# An antibody interface with a DUF2024 protein, mutation by mutation

The target was a DUF2024 family protein from Pseudomonadaceae, possibly a single domain of it. Its site comprised an arginine-rich helix, with loops and strands alongside.

Target sequence: MEVKIFDTHVRTRDGRYLHFDVLVTEELGARAGEFARRWLAGRGIDEADISQGHCSYCHSEIATAEVAEAIRLHGHYILPLEGC

Starting antibody Fv: VH: QITLKESGPTLVKPTQTLTLTCTFSGFSISTIAMTASWIRQPPGKALEWLASIDLEDDKYYNPSLKSRLTVTKDTSKNQVVLTMTNMDPVDTATYYCARLDYSDSDYWGQGTLVTVSS VL: DIQMTQSPSSLSTSVGDRVTITCRASQDVIKFVAWYQQKPGKAPKLLIYDATNLHSGVASRFSGSGSGTDFTFTISSLQPEDVATYFCQQASSYPLTFGQGTKLEIK

Backbone model:
């Protein structure tokens, strides 16, 4: 299973920095930003809390078994990298 | 308070080009995770998706209308613009802009009725 | 393209009755189905997203279930203000597609 990786960087108004990837199949690539916002909202970070945000396609790779299972169940996978 | 508002002509003659503008208030369209969509609804009929433009500025079009549609963003004006060429009376509909997160952050404009007649 | 086939096309029932509307997707959409309420002259209002999640501020009498291709929308006890047209929509892939709608009326 091939996945597209969307590199996501968020700075909150109170100065927090978060870096995470959104992994989706090509068909759901247009929804990567929506998935990022849902994940942030689940962590108590709403749009009003964000001072700067960036979510862009970086590259594609072959999904691991864990990522493939998440895609099958939820349509996406979040990989926390920094500040998460 | 986040709002979306459609603007443009309400009466268009056949063969003319329709230009509709969606103005976003309460947030910047250059913020993370924004996909804007245009949807229309002929009187008494189902909703029909027309076009979307995402955070990468990638554009998606309804295949049956693709040759007639153009969607763009103007971040300096906080607007998304739809252009539809060669209008016909069958294109008479209410046109909506929307930001569809499919979550607590869904937003629809009020819609604008566009009538196409001689 | 994924077709959404909604049933019934219209329904007339009494206040307090249970209302059930179904939607079938022509292909697997996982859970990416939304349900909307639309009153005359108004934009659609999102009620249910991801098949089962109640949108903020929506009354608890509304619910959704299903996954894959078969989806159900339920009003547990119909209220007078629920008179509207209801639509399902798949958001799994482009083109985004809607059910034809169910017009709900009170006897």
């Amino acid at each position: 299973m091939e996945v597209k990786i969307f590199d996501t960087h968020v700075r909150t108004r109170d100065g927090r920095y978060l870096h995470f990837d959104v992994l989706v199949t090509e068909e759901l690539g247009a929804r990567a930003g929506e998935f990022a916002r849902r994940w942030l909202a689940g962590r108590g970070i709403d749009e009003a809390d964000i001072s700067q945000g960036h979510c862009s396609y970086c590259h594609s790779e072959i999904a691991t078994a864990e990522v493939a299972e998440a895609i099958r169940l939820h349509g996406h996978y979040i990989l926390p990298l920094e500040g998460c | 308070q986040i709002t979306l508002k459609e603007s443009g002509p309400t009466l268009v003659k056949p063969t003319q080009t329709l230009t509709l503008t969606c103005t976003f208030s309460g947030f910047s369209i250059s913020t993370i995770a924004m996909t804007a969509s245009w949807i229309r609804q002929p009187p008494g009929k189902a909703l029909e998706w027309l076009a979307s433009i995402d955070l990468e500025d990638d554009k998606y079009y309804n295949p049956s209308l693709k040759s007639r549609l153009t969607v763009t963003k103007d971040t300096s004006k906080n607007q998304v613009v739809l252009t539809m060429t060669n209008m016909d009376p069958v294109d008479t509909a209410t046109y909506y802009c929307a930001r569809l997160d499919y979550s607590d952050s869904d937003y629809w404009g009020q819609g604008t009725l566009v009538t196409v007649s001689s | 393209d994924i077709q959404m086939t909604q049933s019934p096309s219209s329904l007339s029932t009494s206040v307090g009755d249970r209302v059930t509307i179904t939607c079938r997707a022509s292909q697997d959409v996982i859970k990416f189905v939304a349900w909307y309420q639309q009153k005359p002259g108004k934009a659609p209002k999102l009620l249910i997203y991801d098949a089962t999640n109640l949108h903020s501020g929506v009354a608890s009498r509304f619910s959704g279930s299903g996954s894959g291709t078969d989806f159900t929308f339920t009003i547990s006890s119909l209220q007078p203000e629920d008179v509207a047209t209801y639509f399902c929509q798949q958001a799994s892939s482009y083109p985004l597609t809607f059910g034809q709608g169910t017009k709900l009326e009170i006897k």

All structures and binding outcomes described here were computational predictions, and none was measured. Residues are numbered sequentially along each chain, not by an antibody scheme, and VH and VL mark the binder's heavy and light chains. Each round tested a mutation against the baseline, the best design up to that point.

## Heavy-chain contacts along the helix

Round 1 tested VH Tyr60Val in CDR-H2, where the tyrosine rested against target Ala30. Here the mutation lowered predicted binding. The variant could not be placed reliably on the target, so its contacts were unknown. Valine may have been too short to cover the alanine as the ring had.

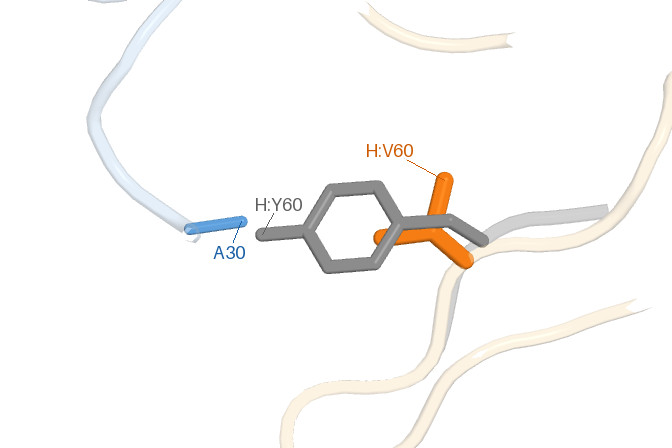
VH Tyr60Val near target Ala30, with the old side chain in gray, the new one in orange and the target in blue. Dashes in these pictures mark polar contacts in a single prediction; the text counts only contacts that most of the models share.

Round 2 tested VH Thr35Gly in CDR-H1, where the threonine hydrogen-bonded to the backbone of target Ala30. The binder bearing glycine was predicted to underperform the baseline. No dependable bound structure emerged. Glycine removes the side chain and frees the backbone, so lost loop support could have mattered as well as the bond.

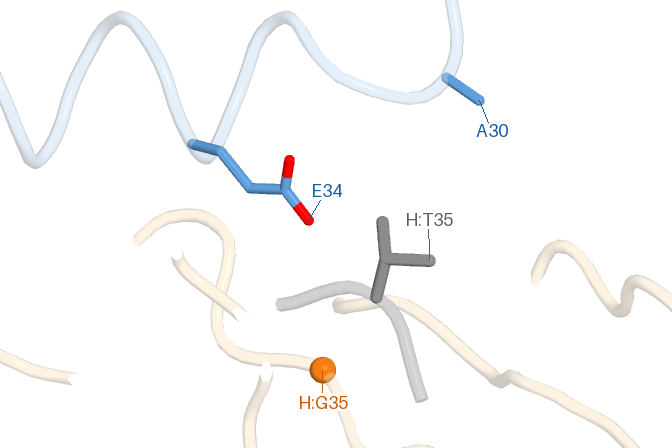
VH Thr35Gly with target Ala30 and Glu34.

Round 3 made VH Tyr102Arg in CDR-H3. The tyrosine lay against target Arg31, and its backbone hydrogen-bonded to target Arg38. According to the model, the mutation likely diminished binding. The complex was too uncertain to interpret, but an aromatic ring makes a good surface for arginine to lie on, and losing it was a plausible cost.

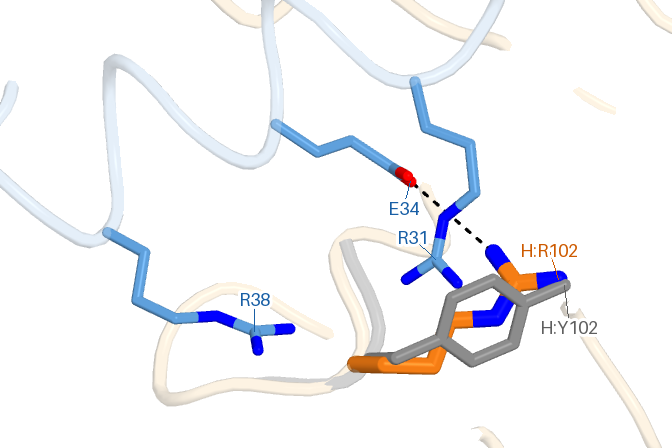
VH Tyr102Arg with target Arg31, Glu34 and Arg38.

Round 4 tried VH Tyr102Glu, replacing the same ring beside target Arg31 with an acid. After this mutation, the computed affinity was lower, again without a reliable structure. Since both charges fared worse than tyrosine, the position probably depended more on the ring's shape than on charge.

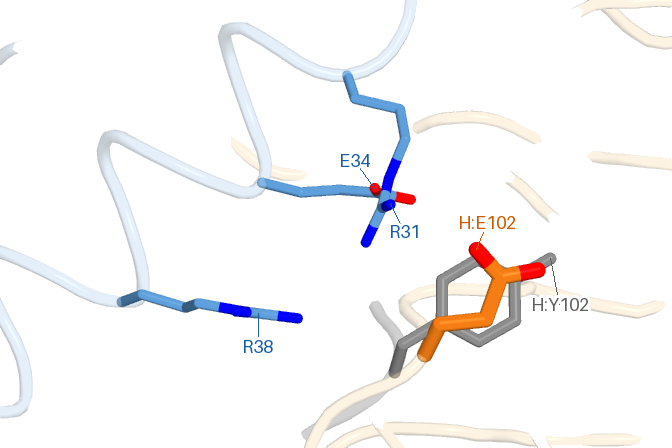
VH Tyr102Glu with target Arg31, Glu34 and Arg38.

## Around target Arg37 and Ala30

Round 5 tested VH Met34Tyr in CDR-H1, where methionine only grazed target Arg37. Here predicted binding held steady, and methionine stayed. Tyrosine grazed the same arginine, while packing was lost between VH Ile32 and target Cys55, VH Ala33 and target Arg37, and VL Ser93 and target Glu27. The ring apparently found no useful new surface.

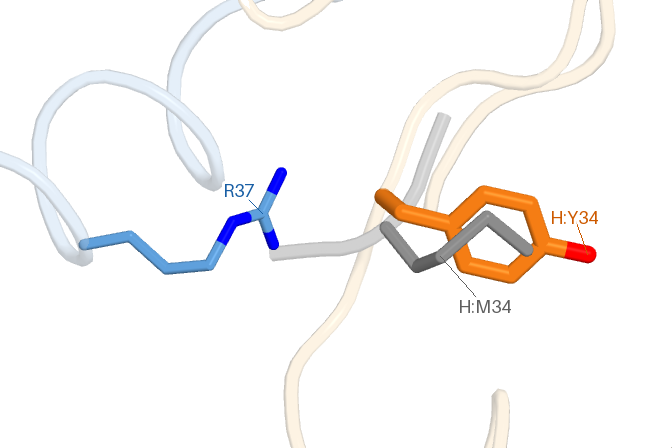
VH Met34Tyr beside target Arg37.

Round 6 made VL Tyr94Ile in CDR-L3, where the tyrosine sat against target Ala30. The binder bearing isoleucine performed like the baseline in the predictions and was not kept. Isoleucine only brushed the alanine, and VH Leu55 lost its packing with target Cys55. Neither contact seemed to contribute much.

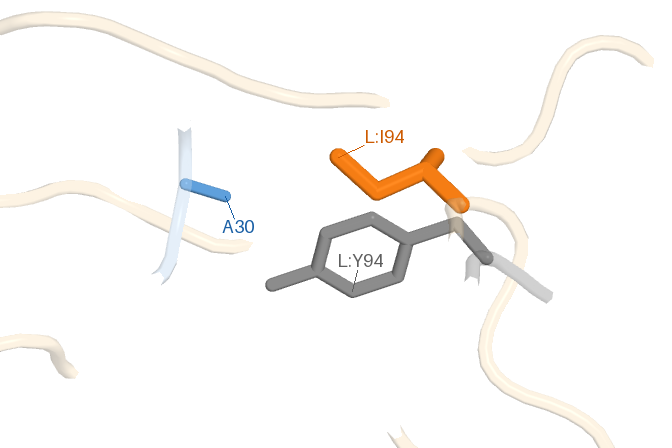
VL Tyr94Ile beside target Ala30.

Round 7 tested VH Asp101Asn in CDR-H3. The aspartate formed a salt bridge with target Arg37 but also lay near the like charge of target Glu34. The model indicated that the mutation likely weakened binding, and it gave no trustworthy arrangement of the complex. Asparagine is similar in size but neutral, suggesting that the salt bridge was worth more than any relief from repulsion.

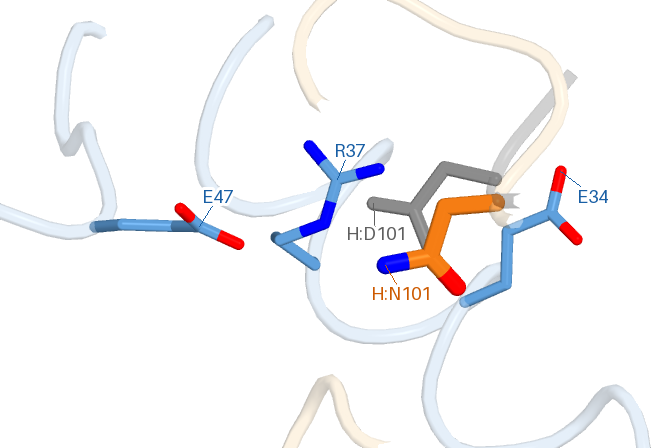
VH Asp101Asn with target Glu34, Arg37 and Glu47.

Round 8 tried VL Tyr94Val, again replacing the light-chain ring on target Ala30. After this mutation, the expected affinity was about the same, so tyrosine remained. Valine made only glancing contact with target Glu27. VH Ile32 gained packing with target Ile50, as did VL Ala91 with target Arg31, while VH Leu55 lost it with target Cys55. Together with round 6, this suggested that the ring was dispensable.

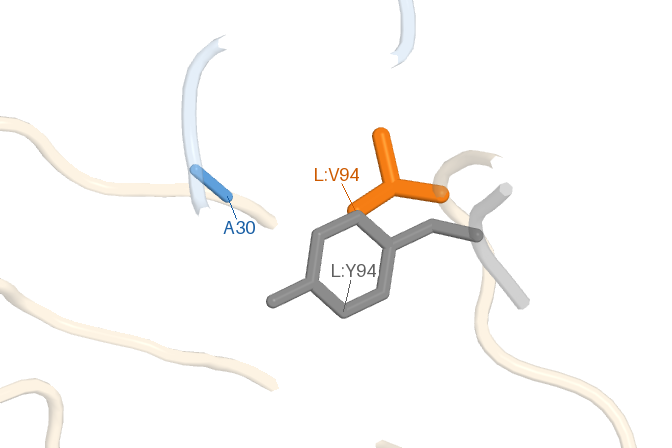
VL Tyr94Val beside target Ala30.

## The strand near target Cys55 and the loop near target Leu28

Round 9 made VH Glu56Ile in CDR-H2. The glutamate lay against target Ser56 and hydrogen-bonded to the backbone of target Tyr57. Here the mutation reduced modelled binding, leaving the starting design as the baseline. The new contacts could not be established, but isoleucine's side chain cannot hydrogen-bond and may have left that backbone without a partner.

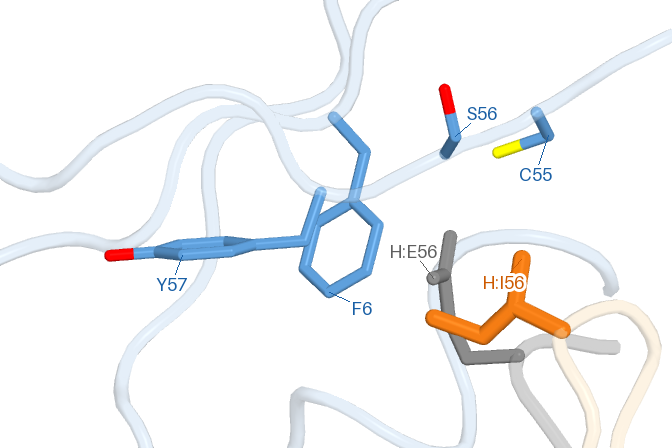
VH Glu56Ile with target Phe6, Cys55, Ser56 and Tyr57.

Round 10 tested VL Ser92Tyr in CDR-L3, where serine scarcely reached target Glu27 and Leu28. The binder bearing tyrosine was predicted to outperform the baseline and replaced it. The ring packed against both loop residues, probably covering surface that serine was too small to bury. The gain came despite the loss of the bond from VH Thr35 to target Ala30 and of VH Leu55's packing with target Cys55. That bond alone was therefore unlikely to explain round 2.

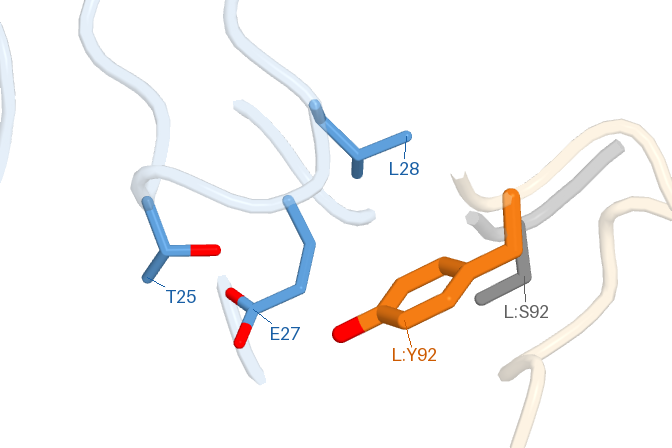
VL Ser92Tyr with target Thr25, Glu27 and Leu28.

Round 11 made VH Leu55Trp in CDR-H2, where leucine now had no consistent target contact. By the model's account, the mutation likely enhanced binding, and it was carried forward. Tryptophan settled against target His54 and Cys55, although VH Ile32 stopped packing with that cysteine and VH Glu56 with target Ser56. The broad indole presumably spanned a gap to the strand that leucine could not reliably fill.

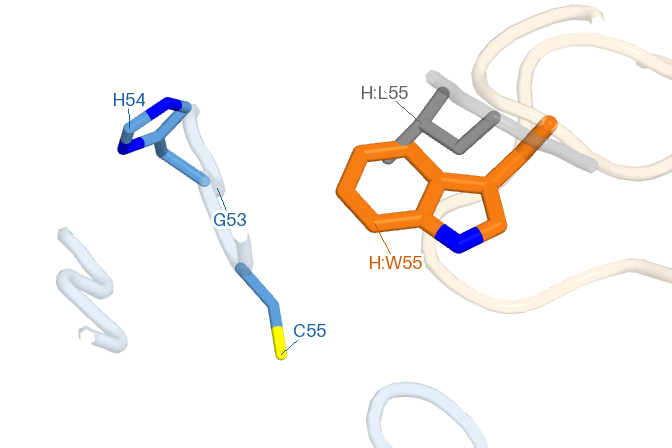
VH Leu55Trp with target Gly53, His54 and Cys55.

## CDR-H1 and the light chain on either side of the helix

Round 12 tested VH Ala33Gly in CDR-H1. The alanine packed against target Gly33 and Arg37, and its backbone hydrogen-bonded to that arginine. After this mutation, the predicted affinity was higher, and glycine joined the baseline. The backbone bond survived, the local packing disappeared, and VL Lys31 gained contact with target His74. These contacts did not clearly explain the gain, though a smaller, more flexible residue may have let the binder seat more comfortably.

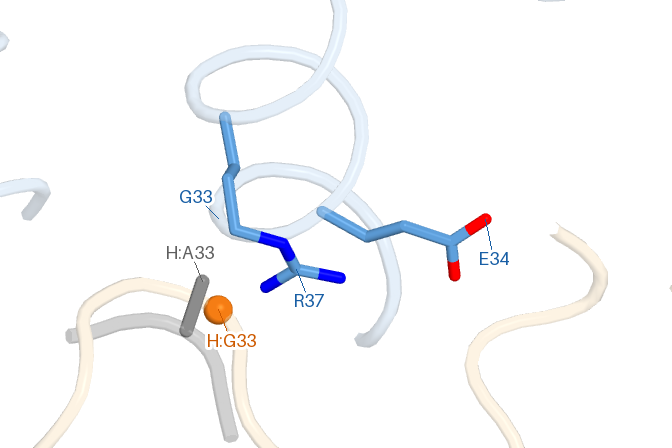
VH Ala33Gly with target Gly33, Glu34 and Arg37.

Round 13 made VL Phe32Ile in CDR-L1, where the ring nestled among target Leu28, Arg31, Phe35 and Gly75. Here the mutation lowered computed binding, so phenylalanine stayed. Isoleucine retained only the contact with target Leu28. Elsewhere, VL Lys31 left target His74, and VH Ser103 met target Arg38. Hydrophobicity alone seemed insufficient, as this patch apparently needed the reach and flat face of a ring.

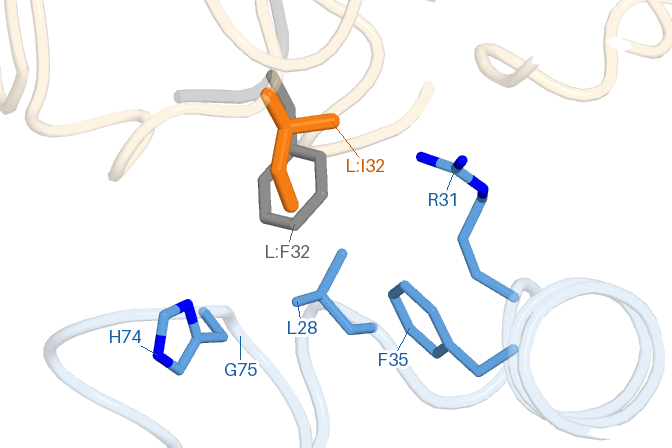
VL Phe32Ile with target Leu28, Arg31, Phe35, His74 and Gly75.

Round 14 tested VH Ile32Phe in CDR-H1. The isoleucine touched target Gly53, and its backbone hydrogen-bonded to target Arg37. The model suggested that the mutation likely strengthened binding, and it entered the baseline. Phenylalanine contacted target Thr8, Val10, Ala36, Arg37, Ile50, Gly53, His54 and Cys55, apparently filling a pocket between helix and strands. VH Tyr102 also regained packing with target Arg31. The added burial probably outweighed the lost backbone bonds from VH positions 32 and 33 to target Arg37, and the lost contact of VL Lys31 with target His74.

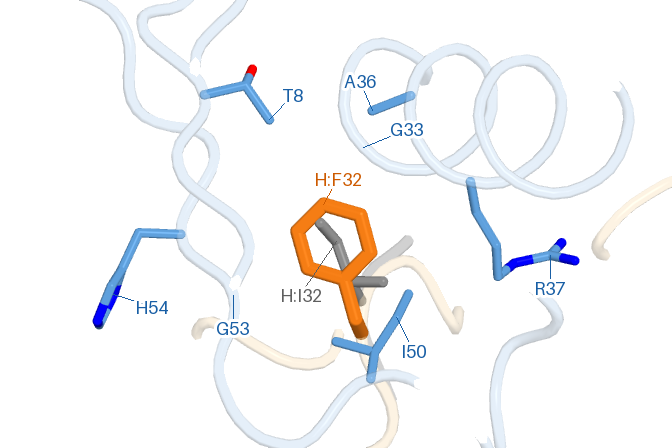
VH Ile32Phe with target Thr8, Gly33, Ala36, Arg37, Ile50, Gly53 and His54.

Round 15 made VL Tyr49Trp at a framework position that just skimmed target Arg38. The binder bearing tryptophan was predicted to perform much like the baseline and was not adopted. Its contact with the arginine remained marginal, and VH Tyr102 lost packing with target Arg31. The position was probably too peripheral for a larger ring to help.

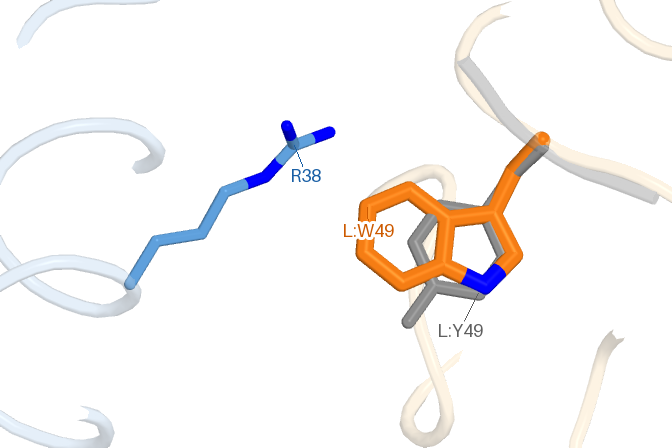
VL Tyr49Trp beside target Arg38.

## The interface as a whole

The best design combined VL Ser92Tyr with VH Leu55Trp, Ala33Gly and Ile32Phe. Its predicted binding was far better than that of the start, and its interface was modelled with confidence.

Final sequence: VH: QITLKESGPTLVKPTQTLTLTCTFSGFSISTFGMTASWIRQPPGKALEWLASIDWEDDKYYNPSLKSRLTVTKDTSKNQVVLTMTNMDPVDTATYYCARLDYSDSDYWGQGTLVTVSS VL: DIQMTQSPSSLSTSVGDRVTITCRASQDVIKFVAWYQQKPGKAPKLLIYDATNLHSGVASRFSGSGSGTDFTFTISSLQPEDVATYFCQQAYSYPLTFGQGTKLEIK

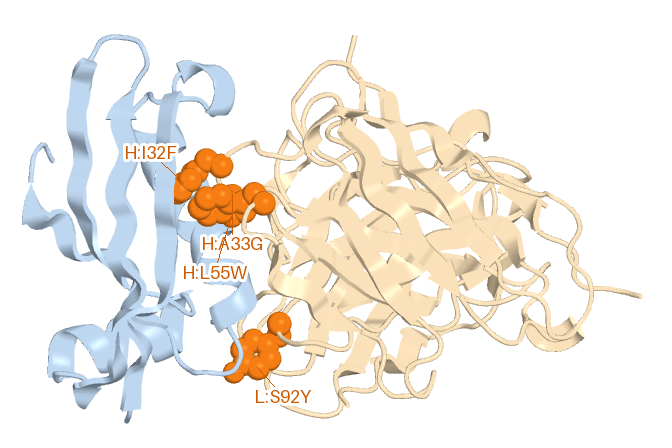
The whole final complex, with the target in pale blue, the binder in pale orange and side chains that differ from the start as orange spheres.

For this target, the predictions favored aromatic side chains on both sides of the helix. On one side, VH Phe32 reached between helix and strands, and VH Trp55 covered target Gly53 to Cys55. On the other, VL Phe32 occupied the patch around target Phe35, and VL Tyr92 covered target Glu27 and Leu28. Along the helix itself, tyrosine was preferred at VH positions 60 and 102.

The predictions also favored an acid at VH 101 to pair with target Arg37, glutamate at VH 56, threonine at VH 35 and glycine at VH 33. Salt bridges from VH Arg99 to target Glu47 and from VL Asp50 to target Arg38 appeared in both the starting and final models, though neither was tested.

The changes to avoid, by these predictions, were trading the rings at VH 60 or VL 32 for smaller branched side chains, placing a charge at VH 102, neutralizing VH 101, making VH 56 hydrophobic and removing the side chain at VH 35. The substitutions tried at VH 34, VL 49 and VL 94 made little computed difference, and added bulk was favored only where it reached more of the target's surface.